# Minibinder design against a bacterial CHRD domain-containing protein

The target is a bacterial CHRD domain-containing protein, and the sequence used may cover only one domain of it.

Target sequence: MMTKFKLMAGALALSGVAMLGGCATLEEGAAELVAETRHATLTGAQVVGRGDPDGYATADLTVTDELNQVCYDVNNVRNLGSVTSVRIHRGAPGATGPAVLNLSQANEGGWKNCVGRAEWTEDRIESNPAAYYIQINTSDYPNGAIRGQFAFN

Starting binder sequence: SSPPIDRFIEALAEIRRRLGDGPAFRRFVRRVYRKAVRKAGRANDPEVRAYHRRYAERLEALLA

All structures and effects on binding described here come from computation, not from experiment.

## 1. Pro4Glu

The first candidate carries Pro4Glu, near the beginning of the binder's helix 1, where the proline rests against target Phe152. Predicted affinity rises, and this candidate becomes the incumbent.

Glu4 keeps the contact with Phe152, while binder Arg42 gains a salt bridge to target Asp123. Glutamate often suits the positive end of a helix dipole, which may contribute, but the local contacts do not explain the gain.

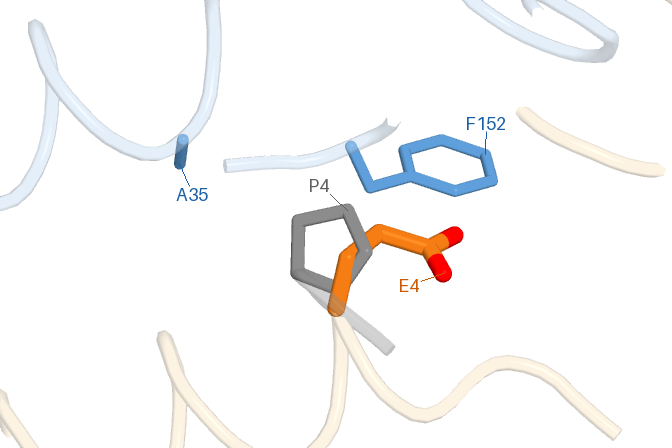
Pro4Glu beside target Ala35 and Phe152, with the old side chain in gray, the new one in orange and target residues in blue. The close-ups each come from a single predicted structure, whose polar contacts are dashed; the description keeps to bonds found in a majority of the models.

## 2. Lys35Gln

Lys35, in binder helix 2, forms salt bridges with target Glu32 and Glu36 and lies against Asp65. With Lys35Gln, the candidate ranks far worse than the incumbent.

The binder shifts on the target, and Gln35 hydrogen-bonds to target Glu66 in place of the lysine's contacts. Binder His52 now lies against target Glu126 and hydrogen-bonds to it, but binder Leu19 leaves target Ala24 and the bridge from binder Arg42 to target Asp123 breaks. A neutral amide probably cannot stand in for a positive charge among so many carboxylates.

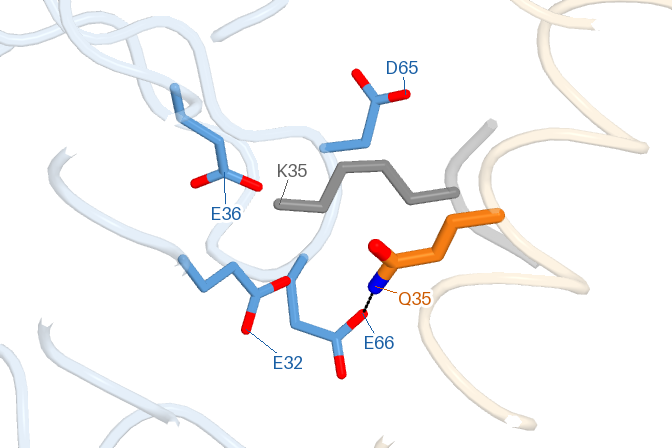
Lys35Gln with target Glu32, Glu36, Asp65 and Glu66.

## 3. Lys35Ala

Lys35Ala cuts the same binder lysine back to a methyl group, removing the chain that reaches target Glu32, Glu36 and Asp65. Predicted affinity is much lower.

No reliable binding arrangement emerges. Alanine offers neither charge nor reach, so the acidic cluster is presumably left without a central partner.

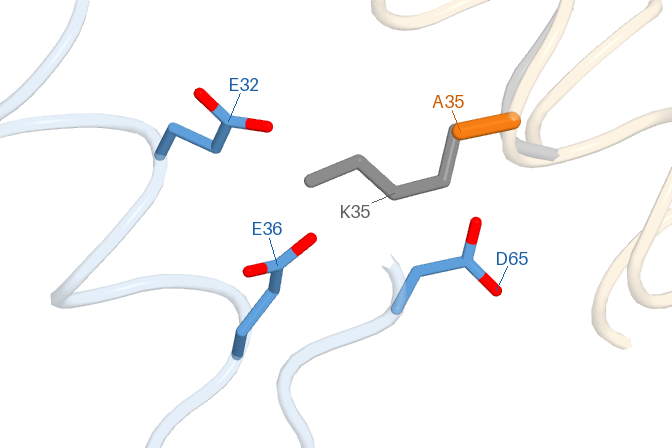
Lys35Ala overlaid on the incumbent's pose, with target Glu32, Glu36 and Asp65.

## 4. Tyr51Phe

In binder helix 3, Tyr51 sits against target Ser127, and Tyr51Phe removes only its hydroxyl. The substitution is expected to hurt binding badly.

The candidate cannot be placed on the target with confidence. The hydroxyl may suit this polar edge of the site, although the incumbent shows no specific hydrogen bond that would account for so large an effect.

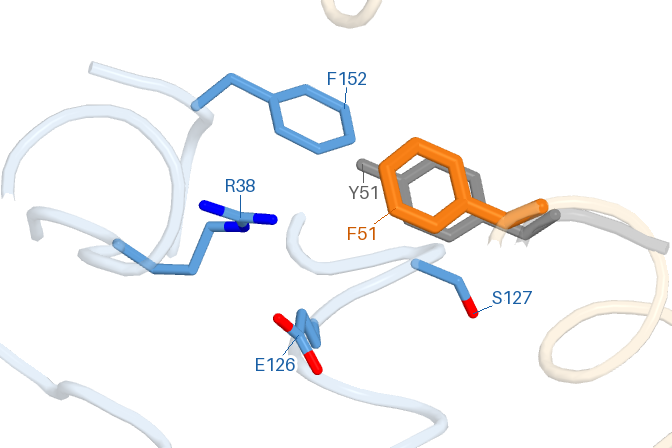
Tyr51Phe overlaid on the incumbent's pose, with target Arg38, Glu126, Ser127 and Phe152.

## 5. Ala11Tyr

Ala11Tyr puts a large aromatic side chain in binder helix 1, where the alanine only grazes target Ala31. Predicted affinity falls sharply.

The binder moves, and Tyr11 makes just a glancing contact with target Glu27. Binder Arg38 and Arg42 lose their salt bridges to target Asp65 and Asp123, respectively, and binder Asp45 no longer rests against target Arg124. The ring probably has too little room in the original arrangement, so a small residue can matter even when it touches little.

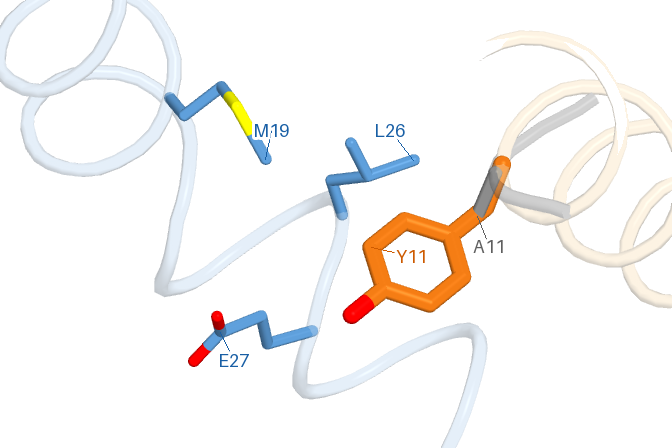
Ala11Tyr with the incumbent overlaid on the new pose, showing target Met19, Leu26 and Glu27.

## 6. His52Leu

His52, in binder helix 3, has a marginal contact with target Glu126. The His52Leu candidate ranks well below the incumbent.

Its position on the target is uncertain. Leucine cannot hydrogen-bond to a neighboring carboxylate as an imidazole can, but the original contact is too light to explain the loss fully.

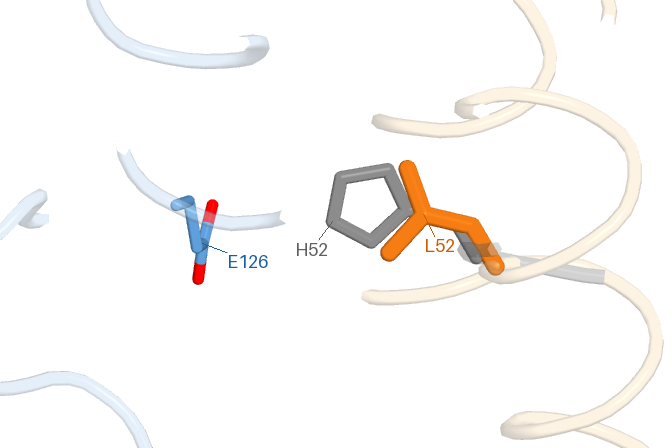
His52Leu overlaid on the incumbent's pose, next to target Glu126.

## 7. Tyr51Ala

Tyr51Ala removes the whole binder ring that meets target Ser127. The result is a large fall in predicted affinity.

The modelling yields no dependable complex. Since phenylalanine also fares poorly here, the complete tyrosine side chain seems to matter, whether for meeting the target or for holding helix 3 in place.

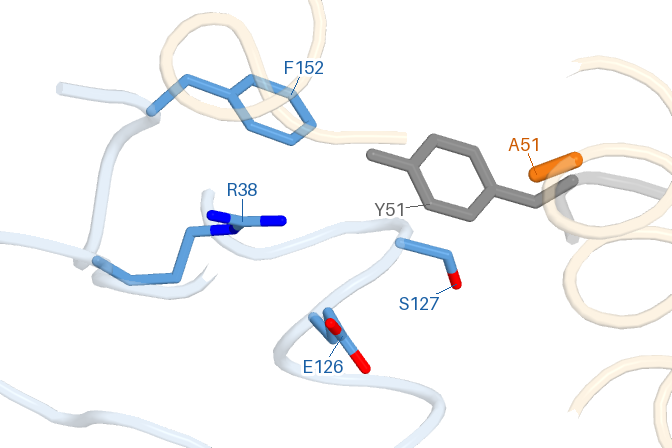
Tyr51Ala overlaid on the incumbent's pose, with target Arg38, Glu126, Ser127 and Phe152.

## 8. His52Lys

His52Lys places a positive charge where the binder's histidine brushes target Glu126. Predicted affinity is far lower than the incumbent's.

No convincing docked structure is found, despite the nearby acid. With both leucine and lysine disfavored, the likely requirement is histidine's compact, polar ring, which neither hydrophobicity nor charge alone replaces.

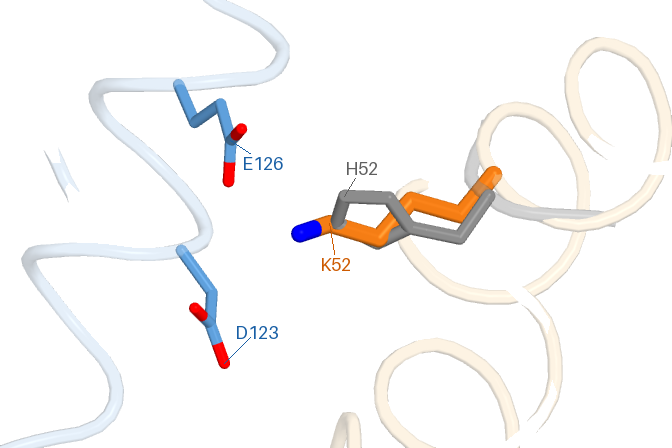
His52Lys overlaid on the incumbent's pose, with target Asp123 and Glu126.

## 9. Phe28Ala

Phe28, in binder helix 2, lies across target Glu28 and Glu32. Shortening it with Phe28Ala makes the candidate rank much worse.

The binding geometry becomes unreliable. Glutamates have nonpolar methylene groups beneath their charged tips, and the ring probably covers these along the target helix. Alanine would leave that surface bare and might also loosen the binder's own core.

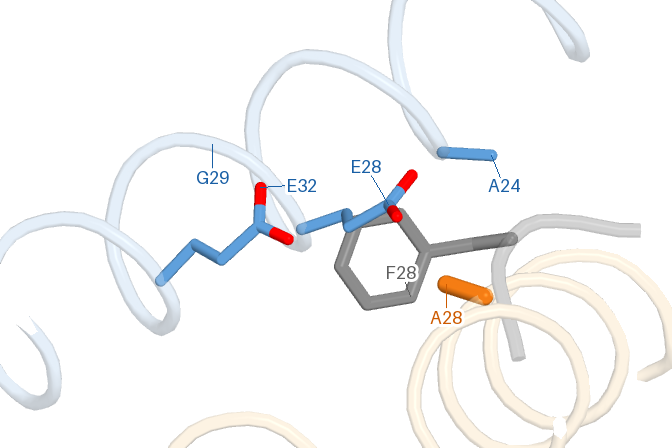
Phe28Ala with target Ala24, Glu28, Gly29 and Glu32.

## 10. Lys39Asn

Lys39Asn alters a lysine in binder helix 2 that runs alongside target Asp65 and forms a salt bridge with Glu126. Predicted affinity drops steeply.

The candidate has no well-defined placement. Asparagine is short and neutral, so it is unlikely to link these acids, which come from distant parts of the target chain.

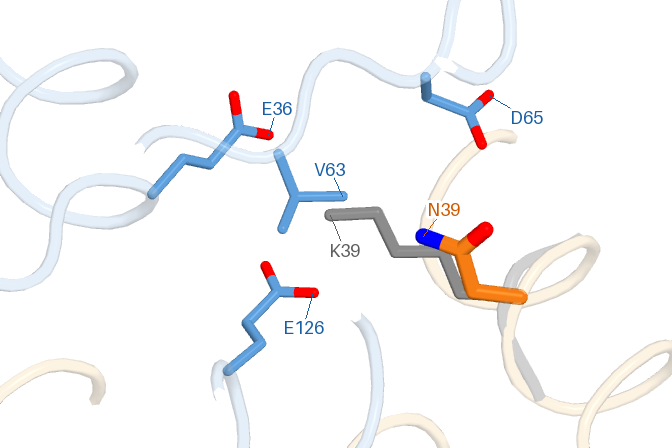
Lys39Asn overlaid on the incumbent's pose, with target Glu36, Val63, Asp65 and Glu126.

## 11. Phe25Thr

Phe25 belongs to binder helix 2 and makes only slight contact with target Glu28. Phe25Thr is expected to hurt considerably.

Thr25 skims target Ala24 and Glu28. Binder Glu4 gains contact with target Ala35 and a salt bridge to target Arg38, and the binder's Ala24 meets the target's Ala24, which binder Leu19 no longer touches. These changes do not readily explain the loss. The phenylalanine may support the packing of the binder's helices, a job poorly suited to a small, β-branched residue.

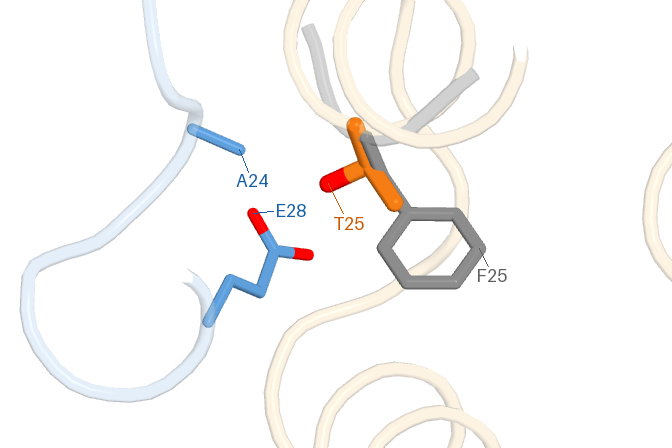
Phe25Thr with the incumbent overlaid on the new pose, showing target Ala24 and Glu28.

## 12. Arg38Lys

The binder's Arg38, in helix 2, forms a salt bridge with target Asp65. Arg38Lys exchanges it for the other strongly basic residue, and the candidate ranks worse.

Lys38 holds no persistent contact with the target. Binder Lys39 trades its contact with target Asp65 for one with Asp123, and binder Leu19 loses target Ala24. Arginine's longer reach and broad guanidinium group probably engage Asp65 in a way that lysine cannot.

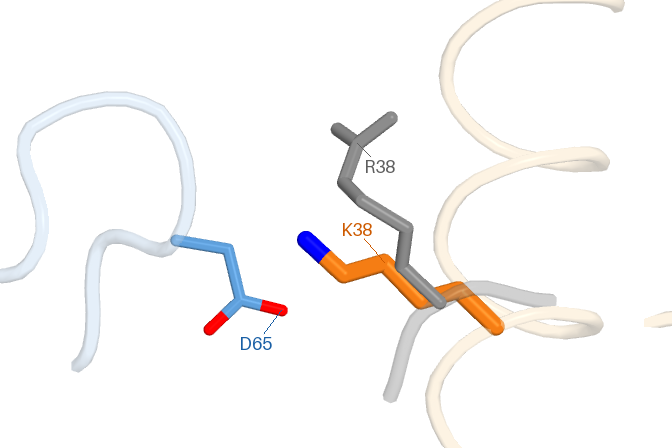
Arg38Lys near target Asp65.

## 13. Lys35Arg

Lys35Arg makes the reverse exchange at the binder lysine that bridges to target Glu32 and Glu36 and touches Asp65. Predicted affinity is much lower.

Although the charge is preserved, no trustworthy complex results. Taken with the glutamine and alanine variants, this suggests that the site needs both a positive charge and lysine's slim shape. The guanidinium may be too bulky for the space between the acids.

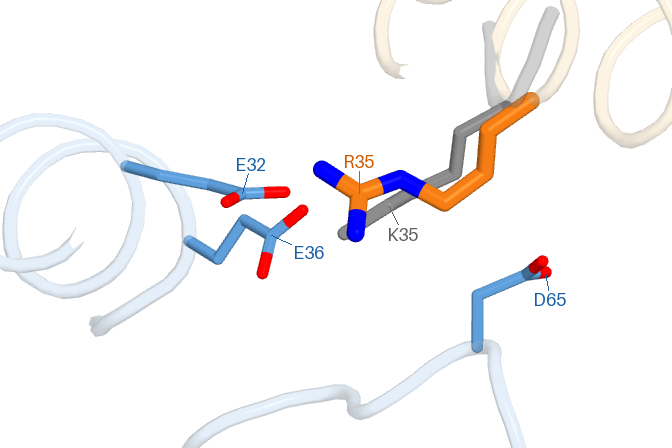
Lys35Arg overlaid on the incumbent's pose, with target Glu32, Glu36 and Asp65.

## 14. Lys39Ile

Lys39Ile introduces a branched hydrocarbon where the binder's lysine touches target Asp65 and pairs with Glu126. This candidate ranks far behind the incumbent.

How it would sit on the target is unresolved. Neither polar asparagine nor nonpolar isoleucine serves here, which points to what both lack: a long, flexible chain with a positive tip.

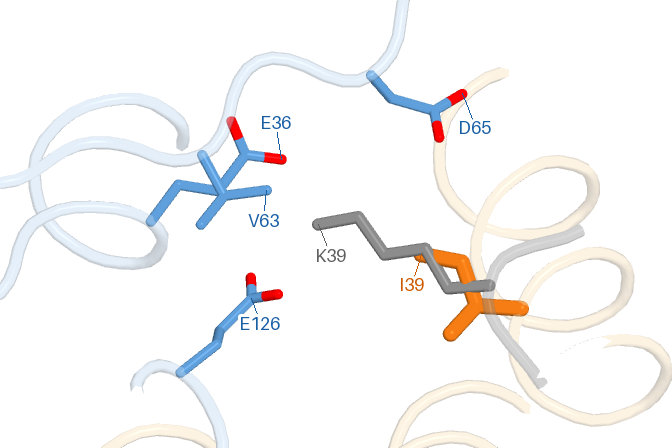
Lys39Ile overlaid on the incumbent's pose, with target Glu36, Val63, Asp65 and Glu126.

## 15. Lys35His

With Lys35His, an imidazole replaces the binder side chain that engages target Glu32, Glu36 and Asp65. Predicted affinity falls by a wide margin.

The prediction does not settle on a credible complex. Histidine is shorter than lysine and mostly uncharged at neutral pH, so the result fits the inference that position 35 needs charge, reach and a narrow profile together.

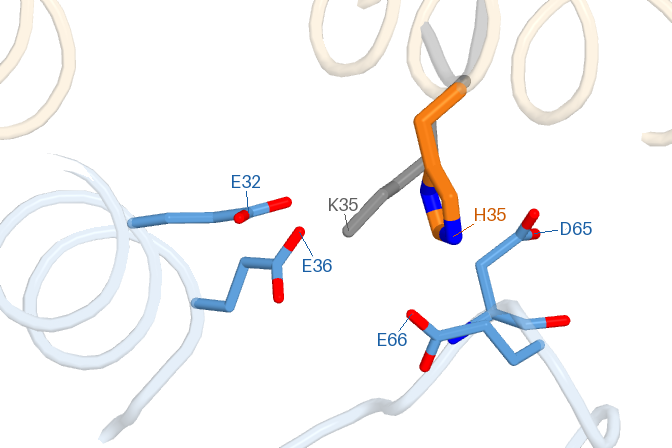
Lys35His overlaid on the incumbent's pose, with target Glu32, Glu36, Asp65 and Glu66.

## 16. Glu4Trp

Glu4Trp returns to the start of binder helix 1, where the glutamate rests against target Phe152. The substitution is expected to hurt substantially.

Trp4 contacts both target Phe152 and Asn153. Binder Glu47 gains a salt bridge to target Arg124, while binder Asp45 stops lying against that arginine. The wider contact brings no predicted benefit, and the reason is unclear. Glutamate's advantage over both proline and tryptophan may come from its charge near the helix terminus.

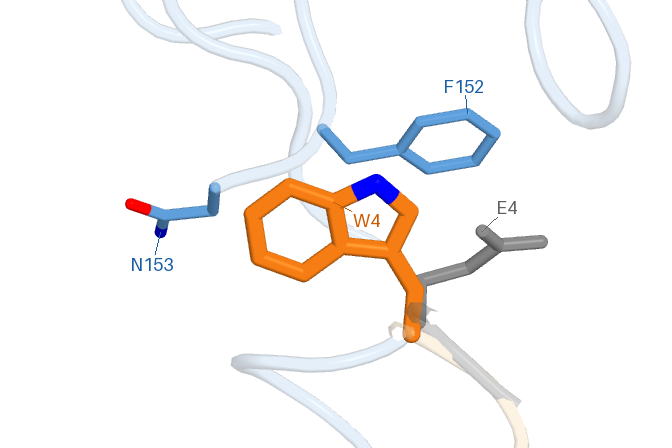
Glu4Trp with target Phe152 and Asn153.

## 17. Leu19Phe

Leu19, toward the far end of binder helix 1, touches target Ala24. With Leu19Phe, predicted affinity is higher, and the candidate replaces the incumbent.

Phe19 keeps the Ala24 contact and extends to target Cys23 and Glu27. The broader ring probably covers more of the nonpolar surface on this stretch of target helix. The salt bridge from binder Arg42 to target Asp123 disappears, so it is apparently dispensable.

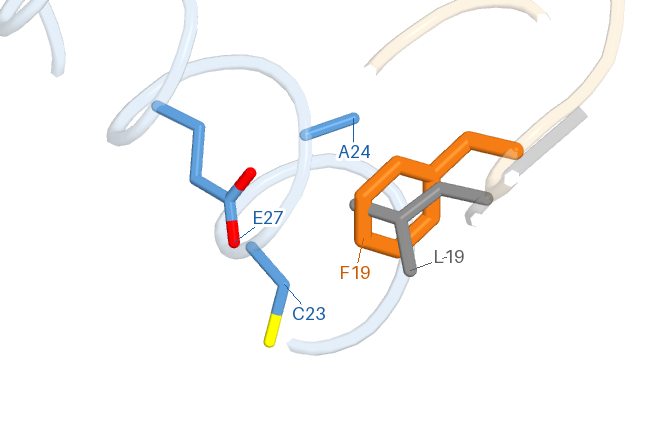
Leu19Phe with target Cys23, Ala24 and Glu27.

## The best design and what the target favors

The best design carries Pro4Glu/Leu19Phe. It ranks far better than the starting binder, and its interface is predicted with confidence.

Final binder sequence: SSPEIDRFIEALAEIRRRFGDGPAFRRFVRRVYRKAVRKAGRANDPEVRAYHRRYAERLEALLA

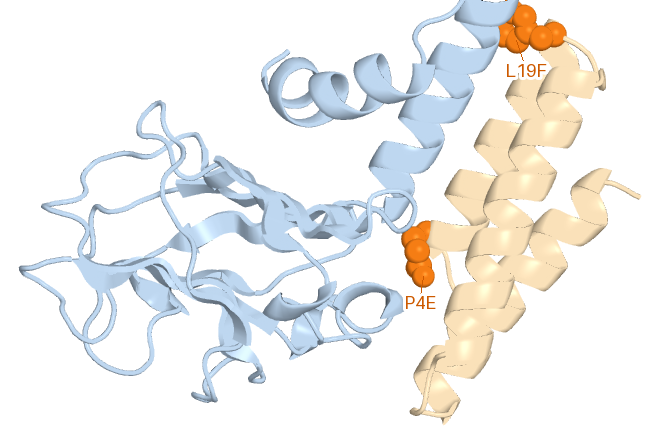
The final complex, with the target in pale blue, the binder in pale orange and the side chains that differ from the start as orange spheres.

The predictions favor a binder whose helix 2 presents precisely shaped positive side chains to the target's acids. Binder Lys35 is central, pairing with target Glu32, Glu36 and Glu66 in the final model. Binder Lys39 reaches target Glu126, and binder Arg38 pairs with target Asp65. Binder Arg31 and Arg42 add salt bridges in the same region but are not varied.

Along the target helix from Cys23 to Ala35, the predictions favor nonpolar cover from binder Phe19 and Phe28, alongside the untested Phe8 and Ile15. They also favor keeping binder Ala11 small and Phe25 in place. In helix 3, binder Tyr51 and His52 are preferred next to target Glu126 and Ser127, and glutamate is the best residue tried at binder position 4, beside target Phe152.

The changes to avoid, by these predictions, are neutral residues at binder positions 35 and 39, lysine–arginine exchanges at 35 and 38, large rings at 4 and 11, and trimming or replacing the rings at 25, 28, 51 and 52.